The surface we are going to explore belongs to a polymerase nucleotidyl transferase domain-containing protein. It runs from a partly hydrophobic helix, across a strand with charged side chains and available backbone, to a patch around a phenylalanine. Our 93-residue minibinder covered all three. Both the structures and the verdicts on each variant came from computation, with no affinity ever measured.

Here is the target: MGKTKTALDKEQVVRRTVERLREKIRVQEVILFGSRARGEGDEWSDLDLAVISPDFARMSHRRVMDLLVDVALAVDSSVEIRPYTPQDLKEARPTNFLGHIVAEGKVVYKDGRFRLAVRRSDRYEPAGR

And here is the starting binder: MIEIEIREVDPDEVPDFSEKPKPKLLPDGWYQIFVSYAVITKDKKKVFRAAIVNVKKEQVFAFFKNRKPVLQKKKGLKVVHVNILGDPDIEEQ

Backbone model:
């Protein structure tokens, strides 16, 4: 019961975040990590998303910040978006933070598809869409 | 519980994301990390701020995980978002 409500909250935030980002950049992959990925967070915990986009490599620091702030404010201020490039993903190692994200996180979007559909909640989700 | 030293800098001195600066390991086992963060005033104005953060090697990942609440507590401001520039490779010695 609590897991079902938590799964819906994460799914909605992830979908809205990706939809807003795709208005401005290509989104290659999104990895959910942190306490909410492990089911340990509460309603005040941030939702940690690593977003992999090739477009970040061509953006100034100010433009990235402006985009991410606008998305977080439009979706949910508890969302923390960590911008990474595909090159960062290639260079990820167990000894840097992105490597920990890859090892402990859950891929929730990749190659144009949400991976939330693989979970039980996606197959049995009420028609709230 | 995460001990950091923060020095505010001009946002124009922070390297662009496209340059991907590497955090610098200082002689005493501290990492020097560039961060930028945004605060939103009650008038809905975005204010961009930048800092150099020194963090002990053993606390770098804890800072990466908890950067927003750590900065909020240290600065006494409502922080909406934080970007950390670079991803140090914390190899065990």
């Amino acid at each position: 019961m609590g897991k079902t409500k938590t799964a819906l909250d994460k799914e909605q935030v992830v979908r809205r975040t990706v939809e807003r980002l795709r208005e401005k950049i290509r989104v290659q992959e999104v990895i959910l990590f942190g306490s909410r990925a492990r089911g340990e967070g509460d309603e005040w915990s941030d939702l940690d998303l690593a977003v992999i986009s090739p477009d970040f490599a061509r953006m100034s620091h100010r433009r990235v910040m402006d985009l991410l702030v606008d998305v977080a404010l439009a979706v949910d201020s508890s969302v923390e978006i960590r911008p990474y490039t595909p090159q960062d993903l290639k260079e990820a190692r167990p000894t840097n933070f992105l490597g920990h994200i890859v090892a402990e996180g859950k891929v929730v979007y990749k190659d144009g598809r949400f991976r939330l559909a693989v979970r039980r909640s996606d197959r049995y989700e009420p028609a709230g869409r | 519980m995460i001990e950091i030293e923060i020095r505010e800098v001009d946002p124009d001195e922070v390297p662009d994301f496209s340059e991907k600066p590497k955090p610098k390991l200082l002689p005493d086992g501290w990492y020097q990390i560039f961060v930028s963060y945004a605060v939103i005033t009650k008038d809905k104005k975005k204010v961009f701020r930048a800092a150099i953060v020194n963090v002990k090697k053993e606390q770098v990942f804890a800072f990466f995980k908890n950067r927003k609440p750590v900065l909020q507590k240290k600065k006494g401001l409502k922080v909406v978002h934080v970007n950390i520039l670079g991803d140090p490779d914390i190899e065990e010695q």

## Variant 1: K20E/K68F

We begin with two binder lysines. K20, in a loop, paired with target D88, while K68, on the helix, paired with target D46, hydrogen-bonded to the S77 backbone and lay against E80. With K20E/K68F, predicted binding was reduced. The glutamate found no stable partner, and the phenylalanine rested against target D46 and E80, probably a poor substitute for a positive charge among acids.

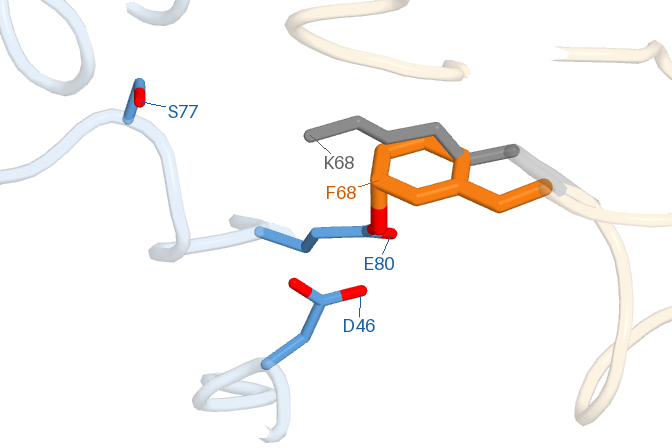
K68F beside target D46, S77 and E80, with the old side chain gray, the new one orange and target residues blue. Only one of the repeated predictions is pictured each time, with dashes for its possible hydrogen bonds; the discussion ignores those that don't recur across predictions.

## Variant 2: D16Y/F64Y

D16Y/F64Y replaced a loop aspartate touching target S60 and a helix phenylalanine that met target F97 and hydrogen-bonded through its backbone to R82. The variant scored below the starting design. Both tyrosines kept those neighbours, but the hydrogen bond disappeared, as did the salt bridge from binder K20. Either loss may have contributed.

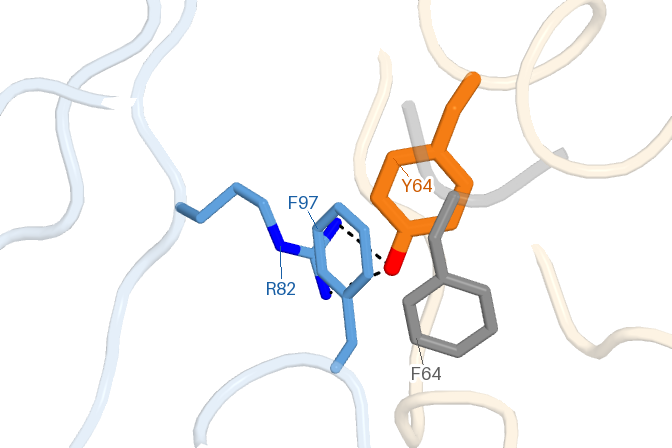
F64Y with target R82 and F97.

## Variant 3: S36A/K46E/D89T

On the binder's strands, S36 hydrogen-bonded to target H61, and K46 paired with target D66 and D70. In a loop, D89 engaged target R93 and T95. S36A/K46E/D89T was predicted to impair binding. Those polar bonds vanished, and the new glutamate faced two aspartates, which suggests repulsion.

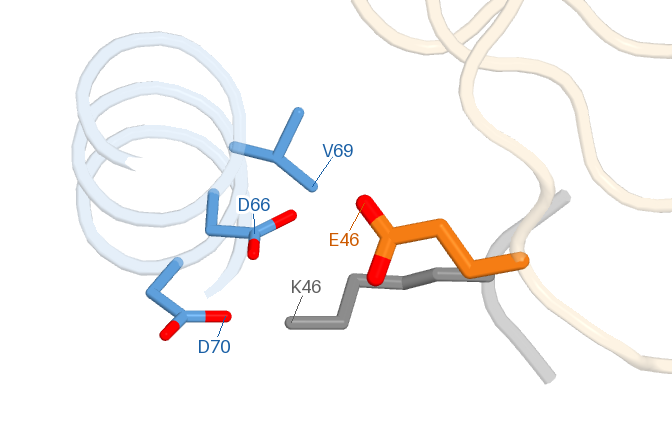
K46E with target D66, V69 and D70.

## Variant 4: Y37H/V80I

Next came two strand mutations, Y37H/V80I. The tyrosine had only grazed target M65, and the valine had rested on target L73. The variant scored far below the start. It could not be placed reliably on the target, so we have no contacts to explain why.

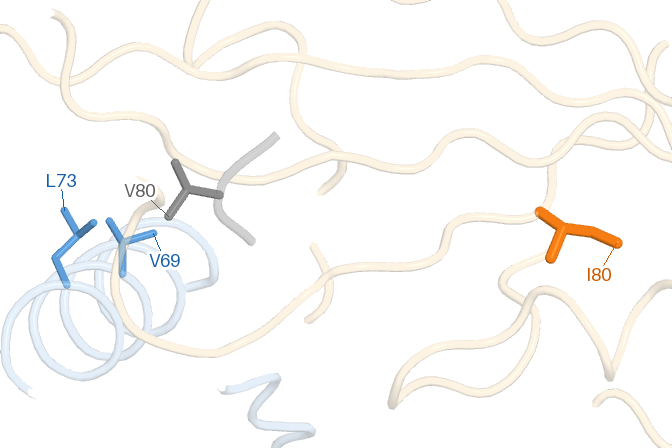
V80I near target V69 and L73, with the variant superimposed on the earlier design's pose.

## Variant 5: K20S/K68Y

K20S/K68Y returns us to the lysines that paired with target D88 and D46. The modelled interface deteriorated. Neither replacement held a lasting contact. At least one lysine probably mattered, though they were only ever changed together.

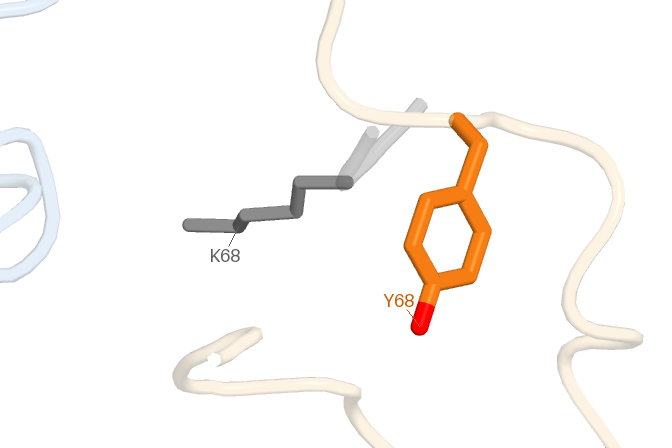
K68Y, with the old binder superimposed on the new pose and no target residue near enough to draw.

## Variant 6: F64M/K65E

Now look at the binder's helix, where F64 and K65 both leaned on target F97, and the F64 backbone bonded to target R82. F64M/K65E was predicted to be advantageous, and both mutations were carried forward. Methionine preserved the old contacts. The glutamate stayed against target F97 while gaining G34, a salt bridge with R38 and a bond from its own backbone to R82. That charge pairing is a plausible explanation, although neither mutation was tested alone.

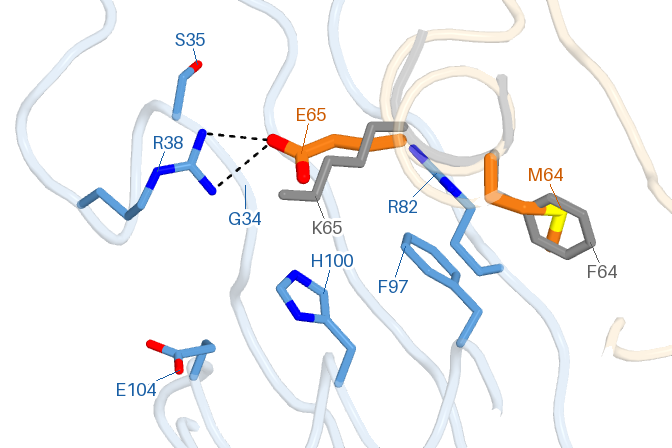
K65E and F64M among target residues including G34, R38, R82 and F97.

## Variant 7: F48Y/V80I/H81K

F48Y/V80I/H81K changed three strand positions. F48 had covered target R62, M65 and D66, and V80 had touched target L73. H81 had sat among target L68, V69, E80 and I81, bonding to the I81 backbone. Predicted binding was improved, making this the best design so far.

The lysine showed both halves of its chemistry: its hydrocarbon stem could lie along target L68, V69 and A72, while its charged tip could pair with E80 and bond to the backbone of S77 and V79. The tyrosine added a hydrogen bond to target D66, and the isoleucine merely brushed V69. The lysine looks persuasive, but we cannot separate the three.

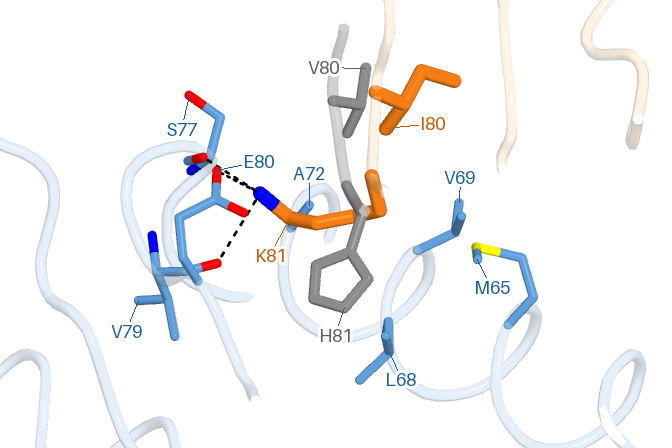
H81K and V80I with target residues including L68, V69, A72, S77, V79 and E80.

## Variant 8: F61H/E92N

Binder F61, on the helix, lay against target N96, F97 and H100, while E92, in the tail, had no regular partner. F61H/E92N scored below the best design so far. The asparagine stayed free, and the histidine bonded to the backbone of target F97 but lost H100. Perhaps a smaller, more polar ring suited this patch less well.

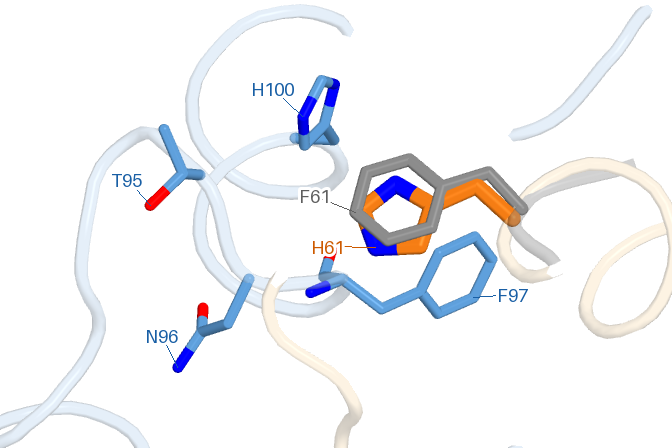
F61H with target T95, N96, F97 and H100.

## Variant 9: E65H/R67L/E92K

E65H/R67L/E92K altered the same free tail position and two helix charges: E65 had paired with target R38, and R67 with target E80, also bonding to the I81 backbone. The combination was predicted to be damaging. Histidine met target F33 and F97, and leucine met R82, but both salt bridges were gone. The new lysine also approached target R93, so poorer charge matching is a likely cause.

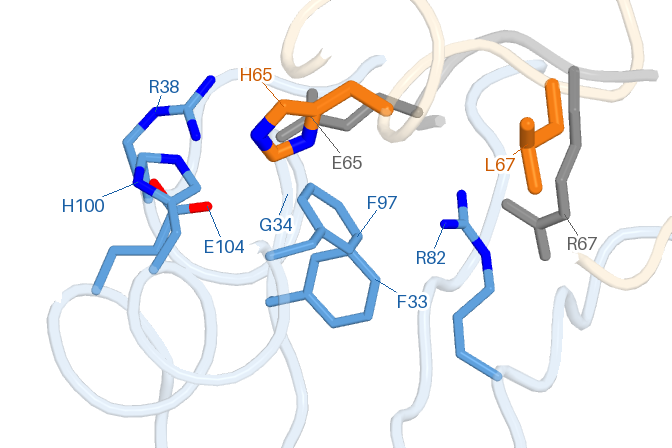
E65H and R67L with target residues including F33, R38, R82 and F97.

## Variant 10: N83H/E92K

Binder N83, on a strand, touched target P83, and E92 remained unengaged. With N83H/E92K, the modelled interface deteriorated. Histidine additionally reached target V64, but binder A38 lost target M65, and the lysine grazed target R93. Crowding or charge repulsion could have been responsible.

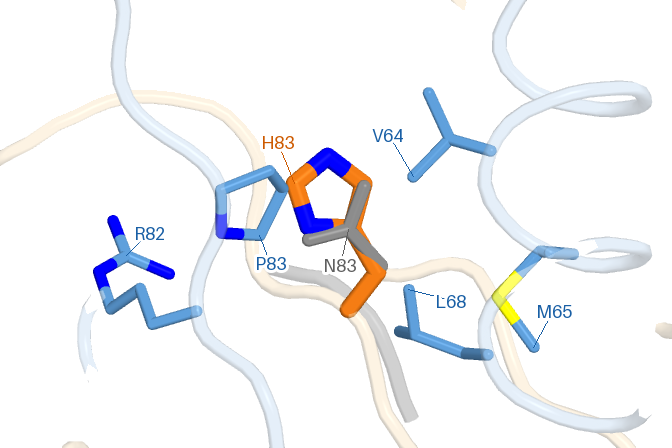
N83H with target V64, M65, L68, R82 and P83.

## Variant 11: F17M/Y48M

F17M/Y48M replaced two aromatic rings. F17, in a loop, had contacted target F56, P83 and T85. Y48 had covered target R62, M65 and D66, hydrogen-bonding to the last. This variant scored above the best design so far and took its place. M17 exchanged target T85 for Y84, and M48 exchanged target D66 for H61. Flexible methionines may have followed the surface better, though either could account for the gain.

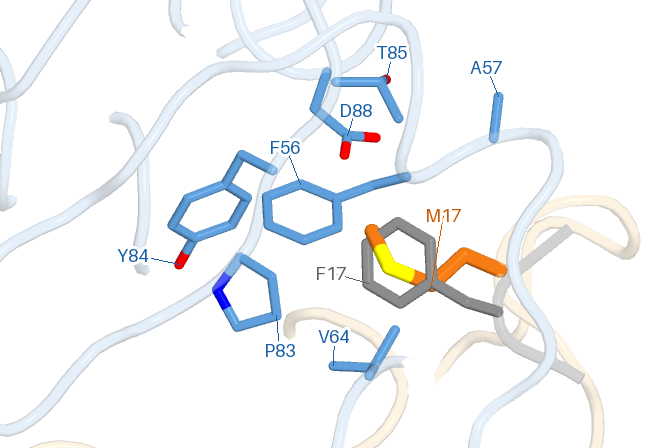
F17M with target residues including F56, P83, Y84 and T85.

## Variant 12: S36K/M48Y

On the binder's sheet, S36 now just skimmed target H61 and M65, while M48 covered both and R62. S36K/M48Y was predicted to impair binding severely. Tyrosine regained its bond to target D66, and lysine scarcely reached M65. Meanwhile binder P11, D12 and V14 lost their hold on target H61 and R62, suggesting that the added bulk displaced that loop.

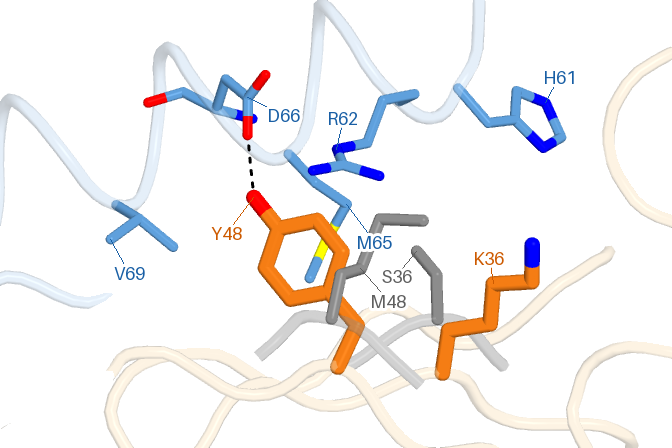
M48Y and S36K with target H61, R62, M65, D66 and V69.

## Variant 13: A38L/M48Y

A38L/M48Y combined the same methionine replacement with a change to a strand alanine that sat against target M65. Predicted binding was reduced. Tyrosine kept the methionine's neighbours and hydrogen-bonded to target H61, but leucine made only glancing contact with M65 and V69. The larger residue may have fitted less snugly than alanine.

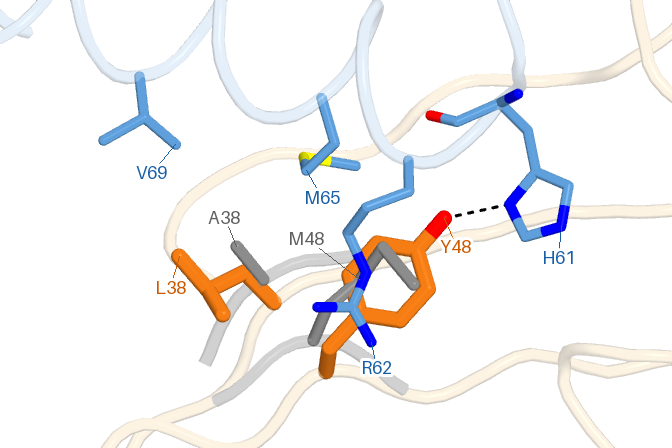
M48Y and A38L with target H61, R62, M65 and V69.

## Variant 14: F61Y/K81R

F61Y/K81R made conservative changes to the ring on target N96 and F97 and to the lysine paired with target E80. The variant scored below the best design so far. Yet tyrosine added bonds to the target backbone from T95 to F97, and arginine retained the lysine's polar partners. The contacts don't explain this result.

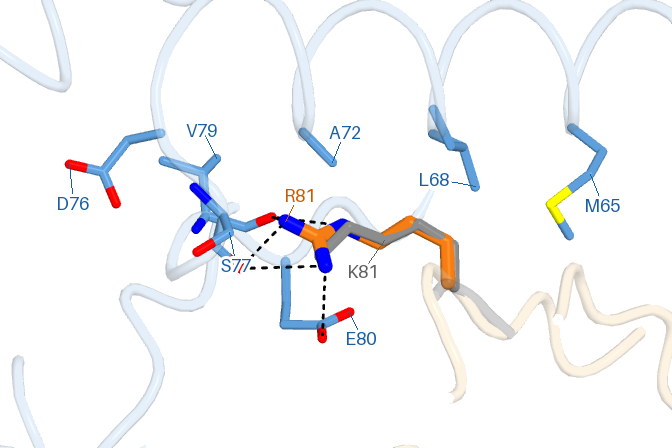
K81R with target residues including L68, A72, S77, V79 and E80.

## Variant 15: A38L/M48Y/L85I

A38L/M48Y/L85I revisited the two strand residues over target M65 and included a loop leucine that lightly touched target H61. The set was predicted to be damaging. Isoleucine remained peripheral, tyrosine lost target H61, and L38 again only skimmed M65 and V69, consistent with limited room there.

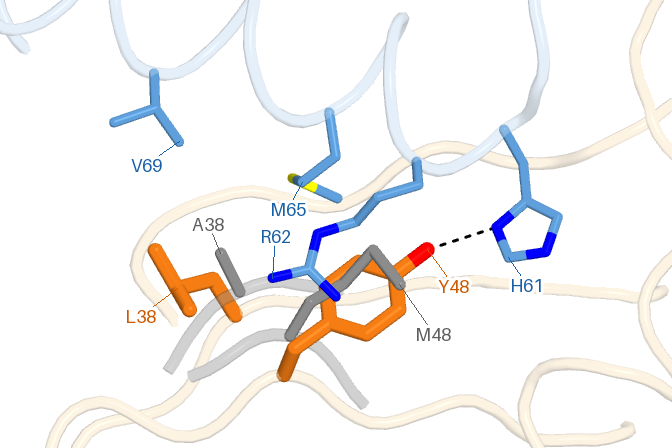
M48Y and A38L beside target H61, R62, M65 and V69.

## Variant 16: F61W/I90V

Binder F61 rested on target N96 and F97, and I90, in the tail, held target T95 through packing and a backbone hydrogen bond. With F61W/I90V, predicted binding was reduced. Tryptophan extended to T95, while valine kept only the backbone bond. The cost may have come from an oversized ring or the lost tail packing.

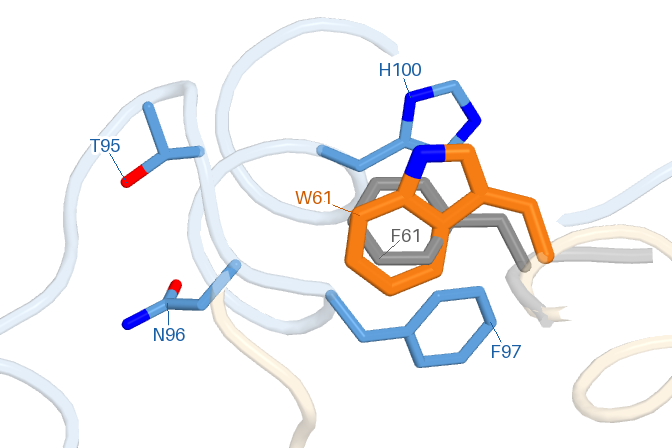
F61W with target T95, N96, F97 and H100.

## Variant 17: P11W/M64D

P11W/M64D changed a loop proline whose backbone bonded to target H61, and the helix methionine against target R82 and F97. The modelled interface deteriorated sharply. Aspartate gained a salt bridge with R82, and tryptophan lay on target H61 and R62, but the proline's bond went, along with contacts from binder D12 and D16. A disturbed loop, or a charge beside F97, probably outweighed the new pairing.

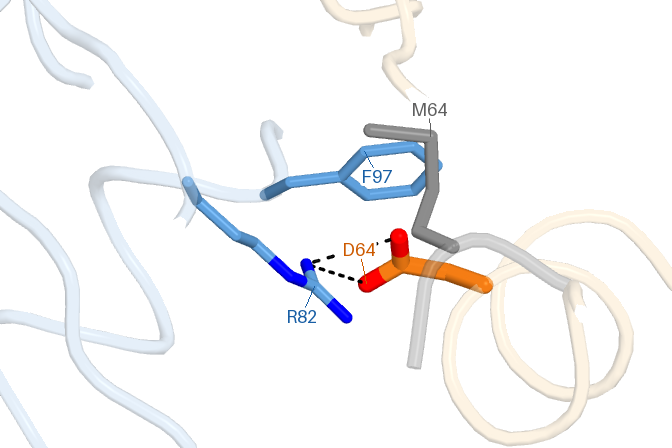
M64D with target R82 and F97.

## Variant 18: A38I/F61V

A38I/F61V put branched side chains in place of the alanine on target M65 and the ring on target N96 and F97. It scored far below the best design so far. Isoleucine still met M65, but valine lost N96, and binder D89 lost its bonds to target R93 and T95. The ring may have helped support that whole corner, though added bulk at 38 could also have hurt.

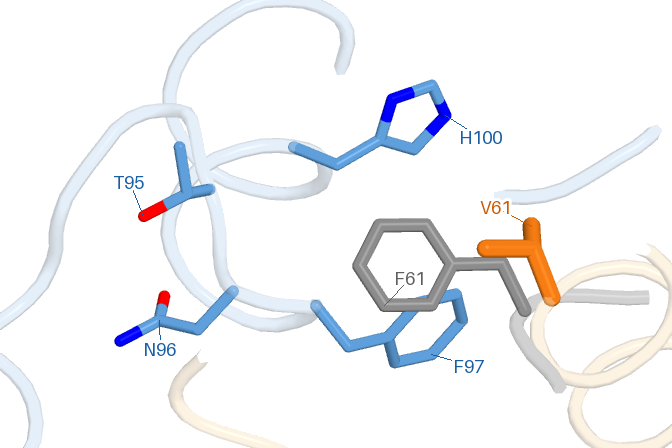
F61V with target T95, N96, F97 and H100.

## Variant 19: E3D/P15E/M48Y

E3D/P15E/M48Y involved a strand glutamate with no stable contact, a loop proline grazing target H61, and the methionine over target H61, R62 and M65. Predicted binding was essentially unchanged, and the mutations were not kept. D3 stayed unengaged, E15 bonded to the backbone of target H61 and R62, and Y48 to that of R62. These gains may have offset contacts lost by binder P11, D12 and V14.

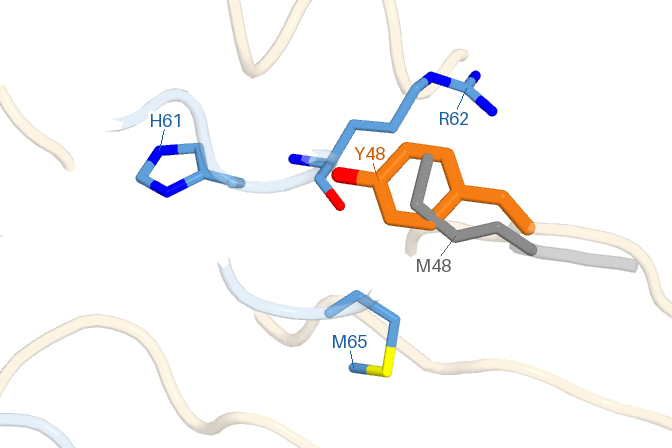
M48Y with target H61, R62 and M65.

## What this target wants

The best design overall was variant 11, carrying F17M/F48M/F64M/K65E/V80I/H81K. It scored far above the start, with a confidently predicted interface.

Here is its sequence: MIEIEIREVDPDEVPDMSEKPKPKLLPDGWYQIFVSYAVITKDKKKVMRAAIVNVKKEQVFAFMENRKPVLQKKKGLKVIKVNILGDPDIEEQ

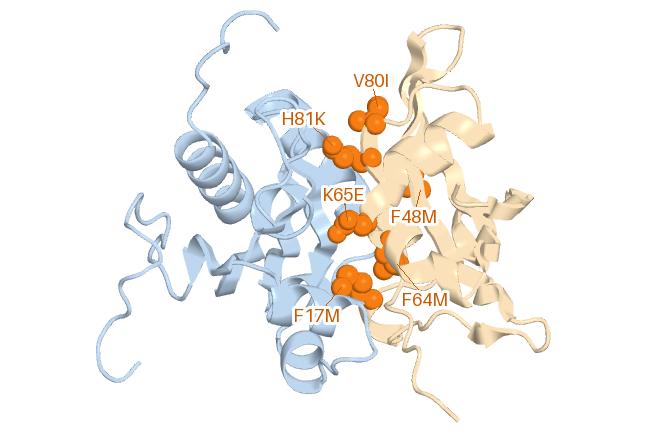
The whole final complex, with the target pale blue, the binder pale orange and side chains that differ from the start as orange spheres.

So what should we take away? Mutations always came in groups, so our preferences for single positions are inferences. Around target H61, R62 and M65, the predictions favor methionine at binder 48, small residues at 36 and 38, and an undisturbed loop from 11 to 16. Tyrosine at 48 depended on its company. Nearby, methionine at binder 17 suited target F56, P83 and Y84.

Around target E80, they favor positive side chains: lysine at binder 81, with R67 and K68 retained. Around target F97, they favor phenylalanine at binder 61, methionine at 64 and a glutamate at 65 that reaches target R38. In the binder's acidic tail, D87 paired with target R82, and D89 and E91 with target R93.

They disfavor combinations that add bulk at binder 36 or 38, replace F61, or put like charges together, as with an acid at binder 46 or a lysine at 92. And an extra hydrogen bond or salt bridge was no guarantee of better predicted binding, so always check what the rest of the interface gave up.